# Fitting a minibinder to an HTH hxlR-type domain

This site poses a problem of mixed chemistry. Arginines and lysines, which favor water or acidic partners, lie beside aromatic and aliphatic side chains that favor burial. A binder has to cover the nonpolar surface without stranding the polar groups around it.

The target is an HTH hxlR-type domain-containing protein from the Patescibacteria group, and the binder is a helical, 80-residue minibinder. All structures are computed, and every effect on binding is judged from those models rather than measured.

Target sequence: MLRTGSQRKKLCPECPVARVADLFGDPCTLLIMRDLLTRPRRFRDMEDSLGGMSPRTLTNKLKNLEKEDLVTRKHFKKPVRFHYELTPKGAAFQKVVDAMRGYGKRYL

Starting binder: GLKEEGKSLEAIIFAEHFLDRFLERAEEIRRRAGSFEEFRRETRRAADALLATVRREDPEAYEVFRSYVREFERQEAEAQ

This is the structural model for those sequences.
């Protein structure tokens, strides 16, 4: 059973791996980061790529990533349109995704 | 304009999903419509269907999405 975010902070406030797991410790969030590391994406692009994820779930993930300064929204005016891209903080996750890819290739 | 002020980030992002769907539909209609009047009518019909869905699922996002549709319509009319 996974601990809640408040339990983790109370029990392991100085554990960097736990903090990363709190942010990225689900398959949907990891795949969103993978996708955004390749190029900026519209909401629809990520919905299509991730298959089976509800719009409500994707909304909540993007909201959390934006609140954590990992993702930002770019506003286009004509027509009104938005896309998502990584902040510098979010882009720093590249090495983690690279390691996961290497592990997956070698052992899974 | 855009009616994002005072709305939750969740509602704004959810509304953006529907904006993407609406814009895809609008481009399909643009390719087929023979006049601006037909384009306006058909895009309004598409928008109303999506607005009904959003209203049921998230009233806060509904207001945001409606503002996006109105801005789209204003921009299209201005371009005529």
């Amino acid at each position: 059973m996974l601990r809640t975010g408040s339990q983790r902070k109370k029990l392991c406030p100085e554990c960097p791996v736990a903090r990363v797991a709190d942010l990225f410790g689900d398959p949907c969030t990891l795949l969103i980061m993978r996708d955004l590391l390749t190029r900026p994406r519209r909401f629809r692009d990520m919905e299509d790529s991730l298959g089976g994820m509800s719009p409500r779930t994707l909304t909540n993930k993007l909201k959390n990533l934006e609140k954590e300064d990992l993702v930002t929204r770019k506003h286009f005016k004509k027509p009104v349109r938005f896309h998502y891209e990584l902040t510098p903080k979010g882009a720093a996750f590249q090495k983690v995704v690279d390691a996961m890819r290497g592990y997956g290739k070698r052992y899974l | 304009g855009l009616k994002e002020e005072g709305k939750s980030l969740e509602a704004i992002i959810f509304a953006e999903h529907f904006l993407d769907r609406f814009l895809e539909r609008a481009e399909e209609i643009r390719r087929r419509a023979g006049s601006f009047e037909e384009f306006r009518r058909e895009t309004r019909r598409a928008a109303d269907a999506l607005l009904a869905t959003v209203r049921r699922e998230d009233p806060e996002a509904y207001e945001v999405f409606r503002s996006y549709v109105r801005e789209f319509e204003r921009q299209e009319a201005e371009a005529q």

Each mutant is made from, and compared with, the incumbent, meaning the best design so far. Residues belong to the binder unless identified as the target's.

## The target's P79–V80 loop and nearby strands

L23, in helix 1, rests against target P79 and R81. Is the binder predicted to be worse after L23N?

Result: No, it is predicted to bind far better, and this mutant becomes the incumbent. N23 keeps the contact with target P79 and hydrogen-bonds to the backbone of target V80, a residue that Y68 now also touches. The amide probably helps by satisfying a backbone polar group, which leucine cannot do.

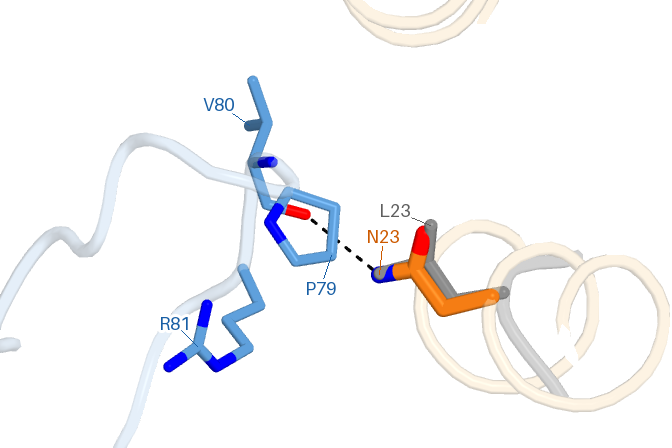
L23N beside target P79, V80 and R81, with the old side chain gray, the new one orange and target residues blue. These views use one predicted model apiece and draw its polar contacts as dashes; only those that persist from model to model count as bonds in the text.

F72, in helix 3, only grazes target P79. Could F72A cost the binder some of its modelled grip?

Result: Yes, the predicted grip loosens. A72 just brushes target V80, and Y68 loses its contact there. Since F72 touches so little of the target, its ring may serve mainly to support neighboring binder side chains.

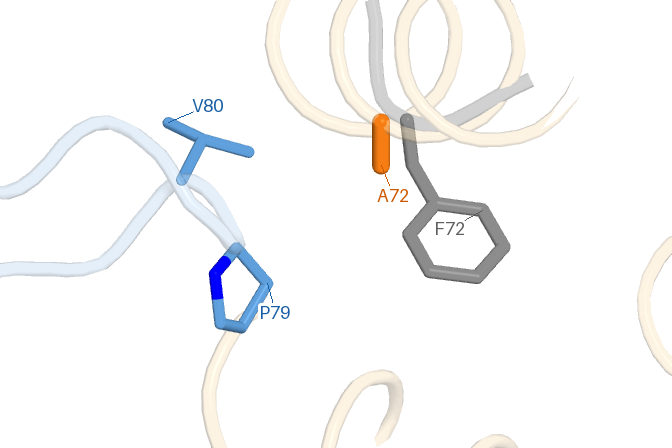
F72A with target P79 and V80.

E16, in helix 1, forms a salt bridge with target R73, lies against target F82 and Y84, and hydrogen-bonds to that tyrosine. Is E16P expected to increase affinity?

Result: No, a large decrease is expected, and the binder cannot be placed reliably on the target. Proline removes the carboxylate and lacks the backbone NH that a helix needs, so both lost contacts and distortion may contribute.

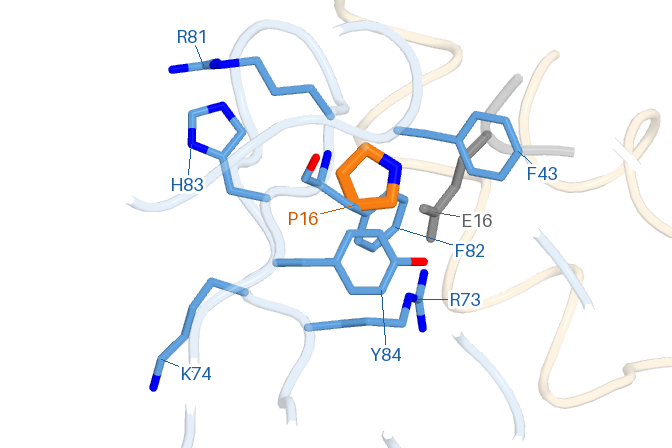
E16P laid onto the earlier design's pose, near target F43, R73, F82 and Y84.

N23 touches target P79 and bonds to the backbone of target V80. Is predicted binding diminished in the N23V mutant?

Result: Yes, greatly. V23 meets target R81 instead, and the backbone hydrogen bond disappears. Both leucine and valine trail asparagine, which suggests that this position needs hydrogen bonding more than it needs a smaller side chain.

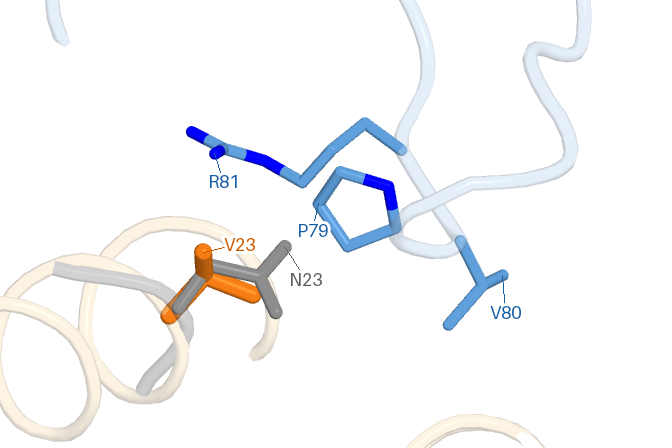
N23V with target P79, V80 and R81.

## Around the target's R42–E47 patch

E24, in helix 1, forms salt bridges with target R42 and R44, while E71, in helix 3, leans on target V80. What is your best estimate: does E24D+E71I strengthen, weaken or preserve binding?

Result: It strengthens predicted binding, and both changes pass into the new incumbent. D24 keeps the salt bridges, though it no longer lies along target R44, and I71 still meets target V80. A shorter acid may have less flexibility to lose, and isoleucine may suit a valine neighbor, but neither change can be credited alone.

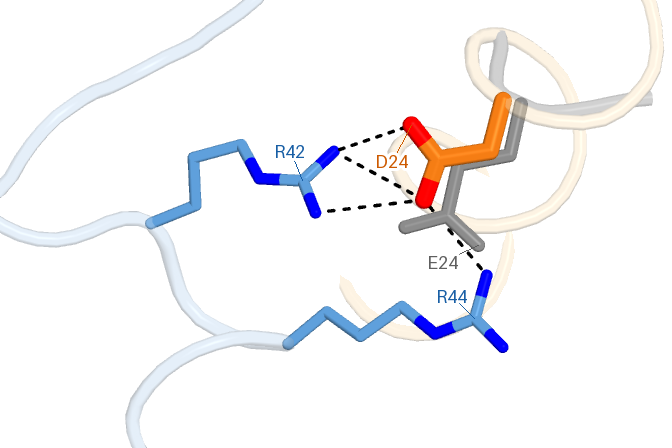
E24D with target R42 and R44.

H17, in helix 1, sits against target F43, E47 and P55 and hydrogen-bonds to the glutamate. Is the binder predicted to be worse than the incumbent after H17F?

Result: Yes, it binds worse in the model. F17 retains target F43 and P55 but loses the bond to target E47, while D20 loses its bond to the backbone of target F43. The site seems to prefer a ring with a polar edge.

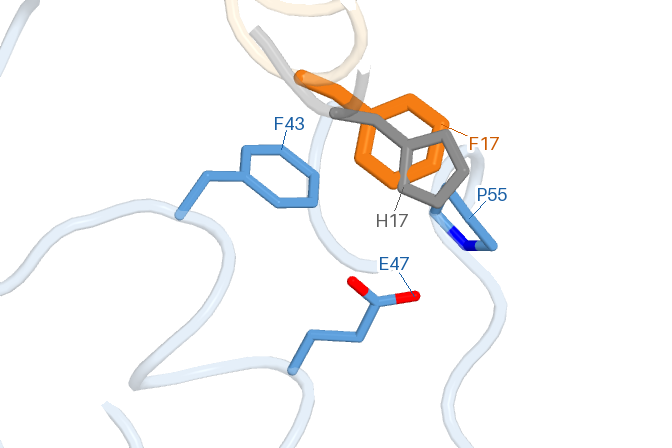
H17F with target F43, E47 and P55.

D24 pairs with target R42 and R44. Could D24G cost the binder some of its modelled grip?

Result: Yes, the predicted grip loosens sharply. G24 makes no lasting contact, and H17 parts from target E47. Losing the charge pairing is the likely cause, perhaps compounded by glycine's tendency to destabilize helices.

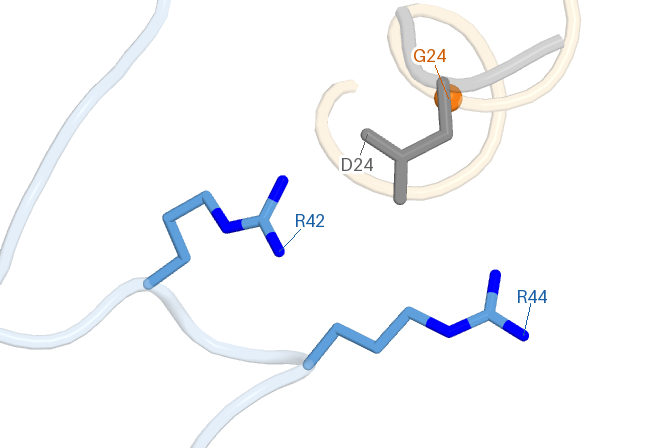
D24G with target R42 and R44.

L2, in the opening loop, touches target H75. R21, in helix 1, lies against target R44 despite their like charges. Is L2M+R21E expected to increase affinity?

Result: No, little change is expected, and the incumbent stays. M2 has no steady partner. E21 gains a salt bridge to target R44, but D24 loses its own, so the new acid may simply replace an existing interaction. The two changes could also offset each other.

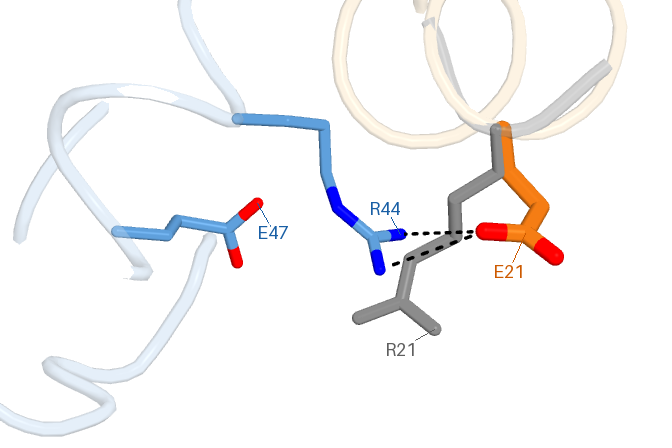
R21E with target R44 and E47.

H17 contacts target F43, E47 and P55, while L19, also in helix 1, covers target V80 and F82. Is predicted binding diminished in H17K+L19V?

Result: Yes, severely, and the model settles on no trustworthy arrangement. Lysine lacks histidine's flat ring, and valine is shorter than leucine and less suited to a helix. Either could matter, but there are no reliable contacts to decide between them.

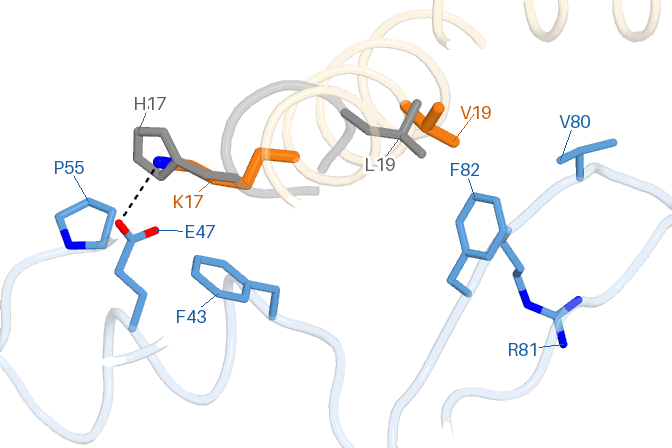
H17K+L19V with target F43, E47, P55, V80 and F82.

## Along the binder's helices 1 and 3

E10, in helix 1, forms a salt bridge with target R56 and touches target T59. Would you estimate that E10L strengthens, weakens or preserves binding?

Result: It weakens predicted binding greatly. L10 nestles against target T59, N60 and K63, but the salt bridge is gone. Added nonpolar contact is apparently a poor substitute for an acid on this polar, positively charged helix.

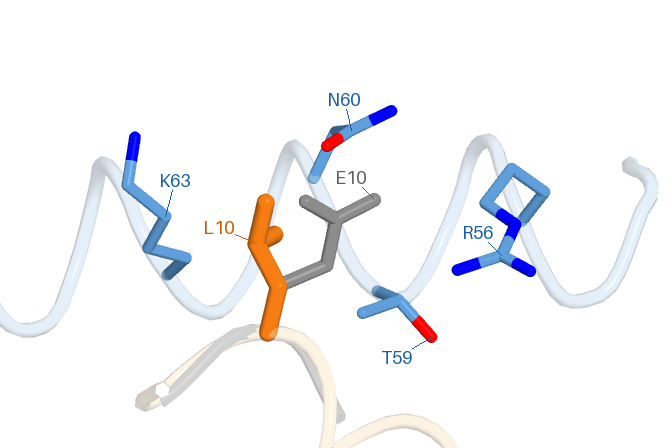
E10L with target R56, T59, N60 and K63.

L19 lies on target V80 and F82, and F72 skims target P79. Where does L19W+F72M stand relative to the incumbent in predicted binding?

Result: Far behind. W19 keeps leucine's partners and adds a hydrogen bond to the backbone of target V80, but N23 loses target P79 and M72 makes no persistent contact. The indole may crowd the target loop, or methionine may support the binder less well than phenylalanine.

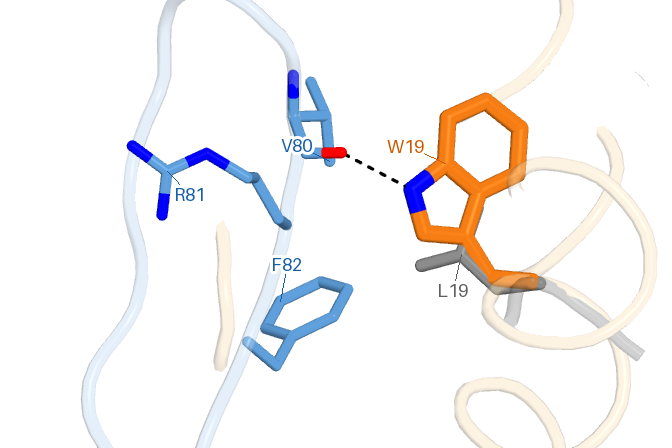
L19W with target V80, R81 and F82.

In the incumbent, E16 engages target F43, R73, F82 and Y84, and D24 pairs with target R42 and R44. Is the binder predicted to be worse after E16V+D24Q?

Result: Yes, far worse, with no dependable bound position in the model. Each change removes a negative charge facing arginine. That is a plausible cause, although their separate shares are unknown.

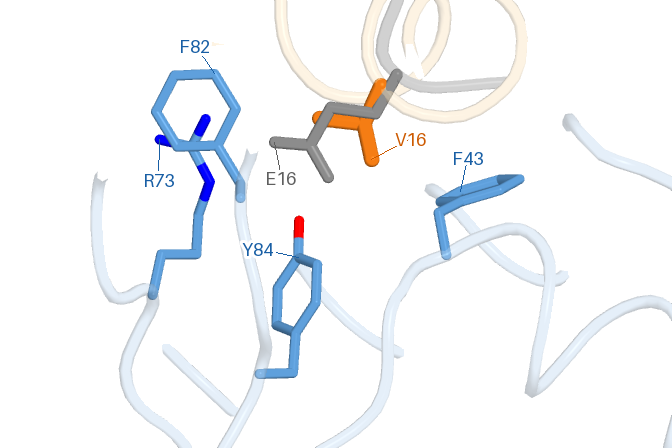
E16V laid onto the earlier design's pose, with target F43, R73, F82 and Y84.

Y68, in helix 3, presses against target V80 and F82. Could Y68N cost the binder some of its modelled grip?

Result: Yes, much of the predicted grip goes. N68 holds no steady contact, and the hydrogen bonds from E16 to target Y84 and from H17 to target E47 vanish. Asparagine is probably too short and polar to cover this hydrophobic patch.

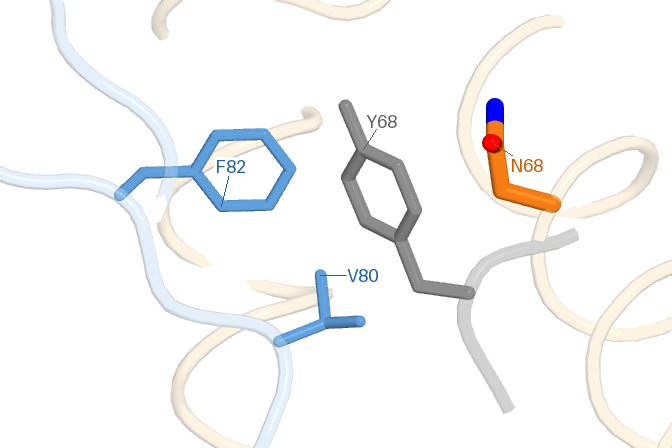
Y68N with target V80 and F82.

D20, in helix 1, lies against target R42 and R44 and hydrogen-bonds to the backbone of target F43 and R44. Is D20W expected to increase affinity?

Result: No, a large decrease is expected. W20 touches target F43 and R44 without bonding to their backbone. A small carboxylate can accept hydrogen bonds from backbone NH groups, and the bulky indole probably leaves them unsatisfied.

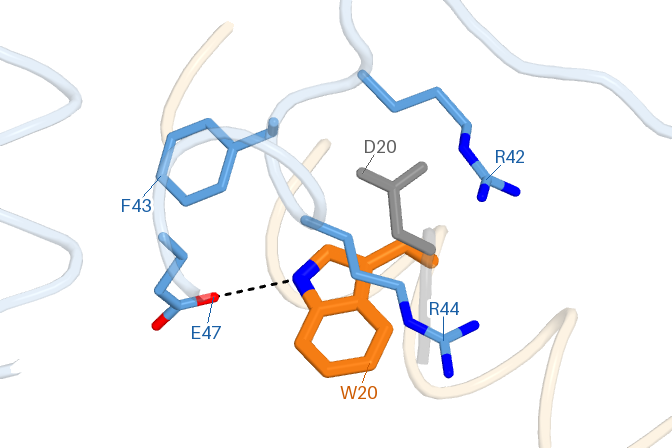
D20W with target R42, F43, R44 and E47.

E10 pairs with target R56 and touches target T59. F14, one helical turn along, rests on target P55, R56 and T59. Is predicted binding diminished in E10D+F14I?

Result: Yes, greatly, and no convincing complex emerges. The shorter acid may fall short of its partner, and isoleucine may cover less surface than the ring. Without a reliable structure, neither explanation can be singled out.

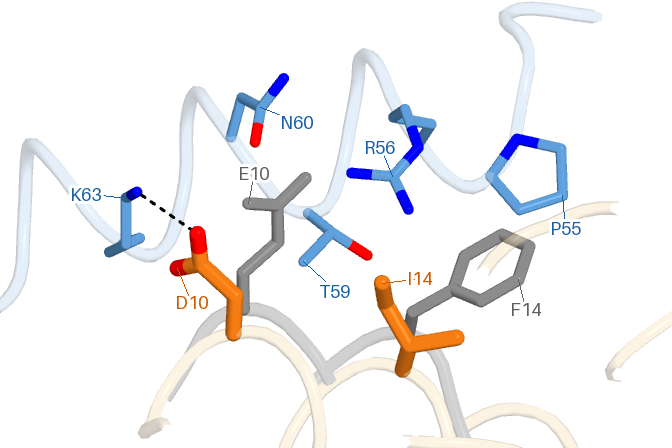
E10D+F14I with target P55, R56, T59, N60 and K63.

## The surface around target F43 and F82

N23 holds the target loop at P79 and V80, and D24 bridges target R42 and R44. By your estimate, does N23L+D24E strengthen, weaken or preserve binding?

Result: Restoring these starting residues weakens predicted binding greatly. L23 touches target P79 and R81 without the backbone bond, and E24 pairs only with target R44. This agrees with the earlier preference for N23, but does not isolate the effect of acid length at position 24.

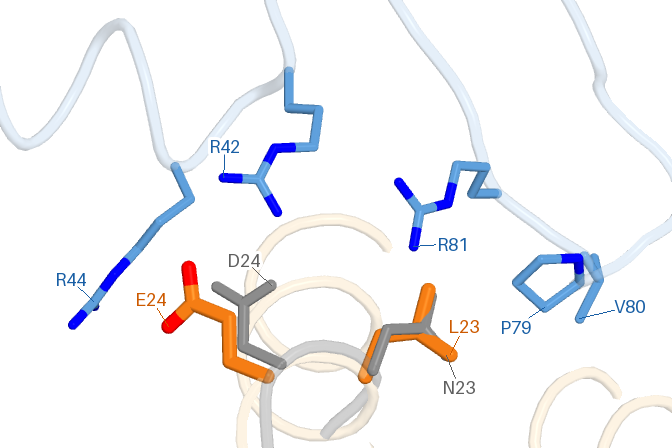
N23L+D24E with target R42, R44, P79, V80 and R81.

L19 spans target V80 and F82, while F72 lightly touches target P79. Where does L19I+F72Y stand against the incumbent in predicted binding?

Result: Far behind. I19 keeps only target F82, Y72 finds no stable partner, and E16 loses its hold on target Y84. Branching closer to the backbone may spoil the fit at position 19, though the added hydroxyl at position 72 could also be responsible.

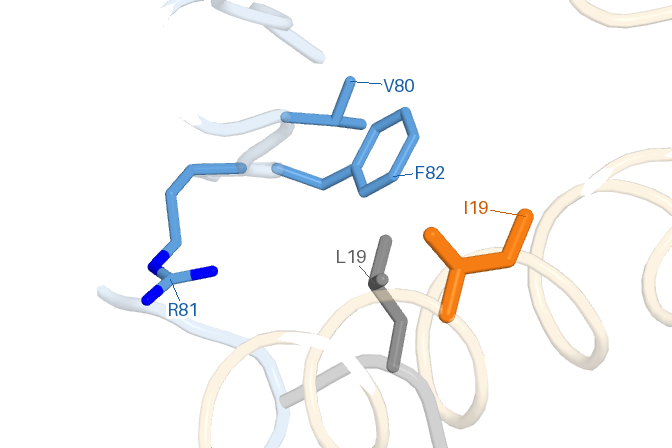
L19I with target V80, R81 and F82.

E16 sits among target F43, F82 and Y84, with a salt bridge to target R73 and a hydrogen bond to the tyrosine. Is the binder predicted to be worse after E16D?

Result: No, it is predicted to bind better, and this mutant becomes the incumbent. D16 preserves all those interactions, Y68 gains a hydrogen bond to target R73, and R21 gains a salt bridge to target E47. The shorter acid may let neighboring side chains settle more favorably while keeping the charge.

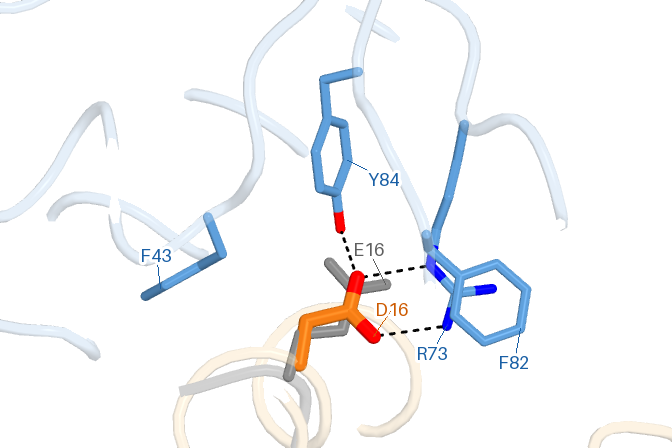
E16D with target F43, R73, F82 and Y84.

D20 lies beside target R42 and bonds to the backbone of target F43 and R44. Could D20Y cost the binder some of its modelled grip?

Result: Yes, the predicted grip loosens greatly. Y20 reaches target R42, R44, R81 and F82 and bonds to the backbone of that phenylalanine, but the original backbone bonds are lost. As with tryptophan, a large ring seems unable to replace aspartate's close polar fit.

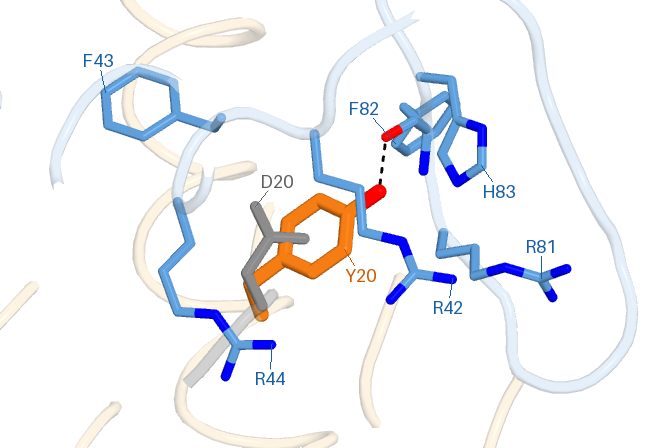
D20Y with target R42, F43, R44, R81 and F82.

## What this target wants from a binder

The best design overall carries E16D+L23N+E24D+E71I. It is predicted to bind far better than the start, and its interface is modelled with confidence.

Final binder: GLKEEGKSLEAIIFADHFLDRFNDRAEEIRRRAGSFEEFRRETRRAADALLATVRREDPEAYEVFRSYVRIFERQEAEAQ

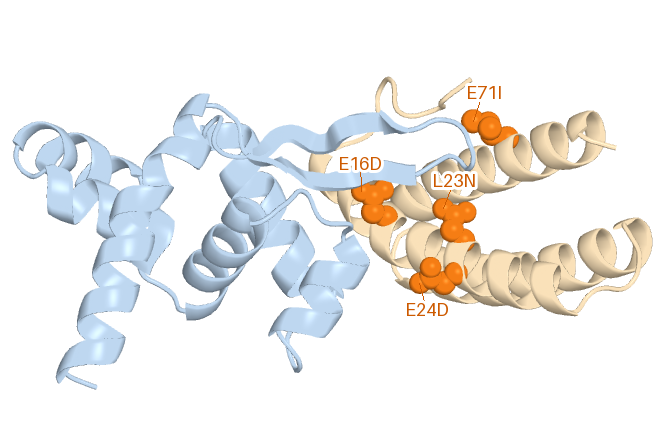
The whole final complex, with the target pale blue, the binder pale orange and the side chains that differ from the start as orange spheres.

The predictions favor a helix 1 that presents well-placed acids: E10 toward target R56 and K63, D16 toward target R73 and Y84, D20 toward the backbone of target F43 and R44, and D24 toward target R42 and R44. Aspartate outranks glutamate at position 16, whereas its advantage at 24 is seen only alongside other changes. Neutral hydrogen bonders are favored too, with H17 facing target E47 and N23 facing the backbone of target V80.

Nonpolar cover completes the modelled interface. L19 and Y68 lie over target V80 and F82, with I71 also on the valine, while I13 and F14 meet the target helix that carries T59. Of these, only Y68 is tested alone. F72 is preferred to alanine despite hardly meeting the target.

The predictions argue against removing the interface acids, placing proline or glycine at their helical positions, putting bulky rings at 20, or using nonpolar residues at 17 and 23. On this surface they favor matched charges and specific hydrogen bonds over added bulk.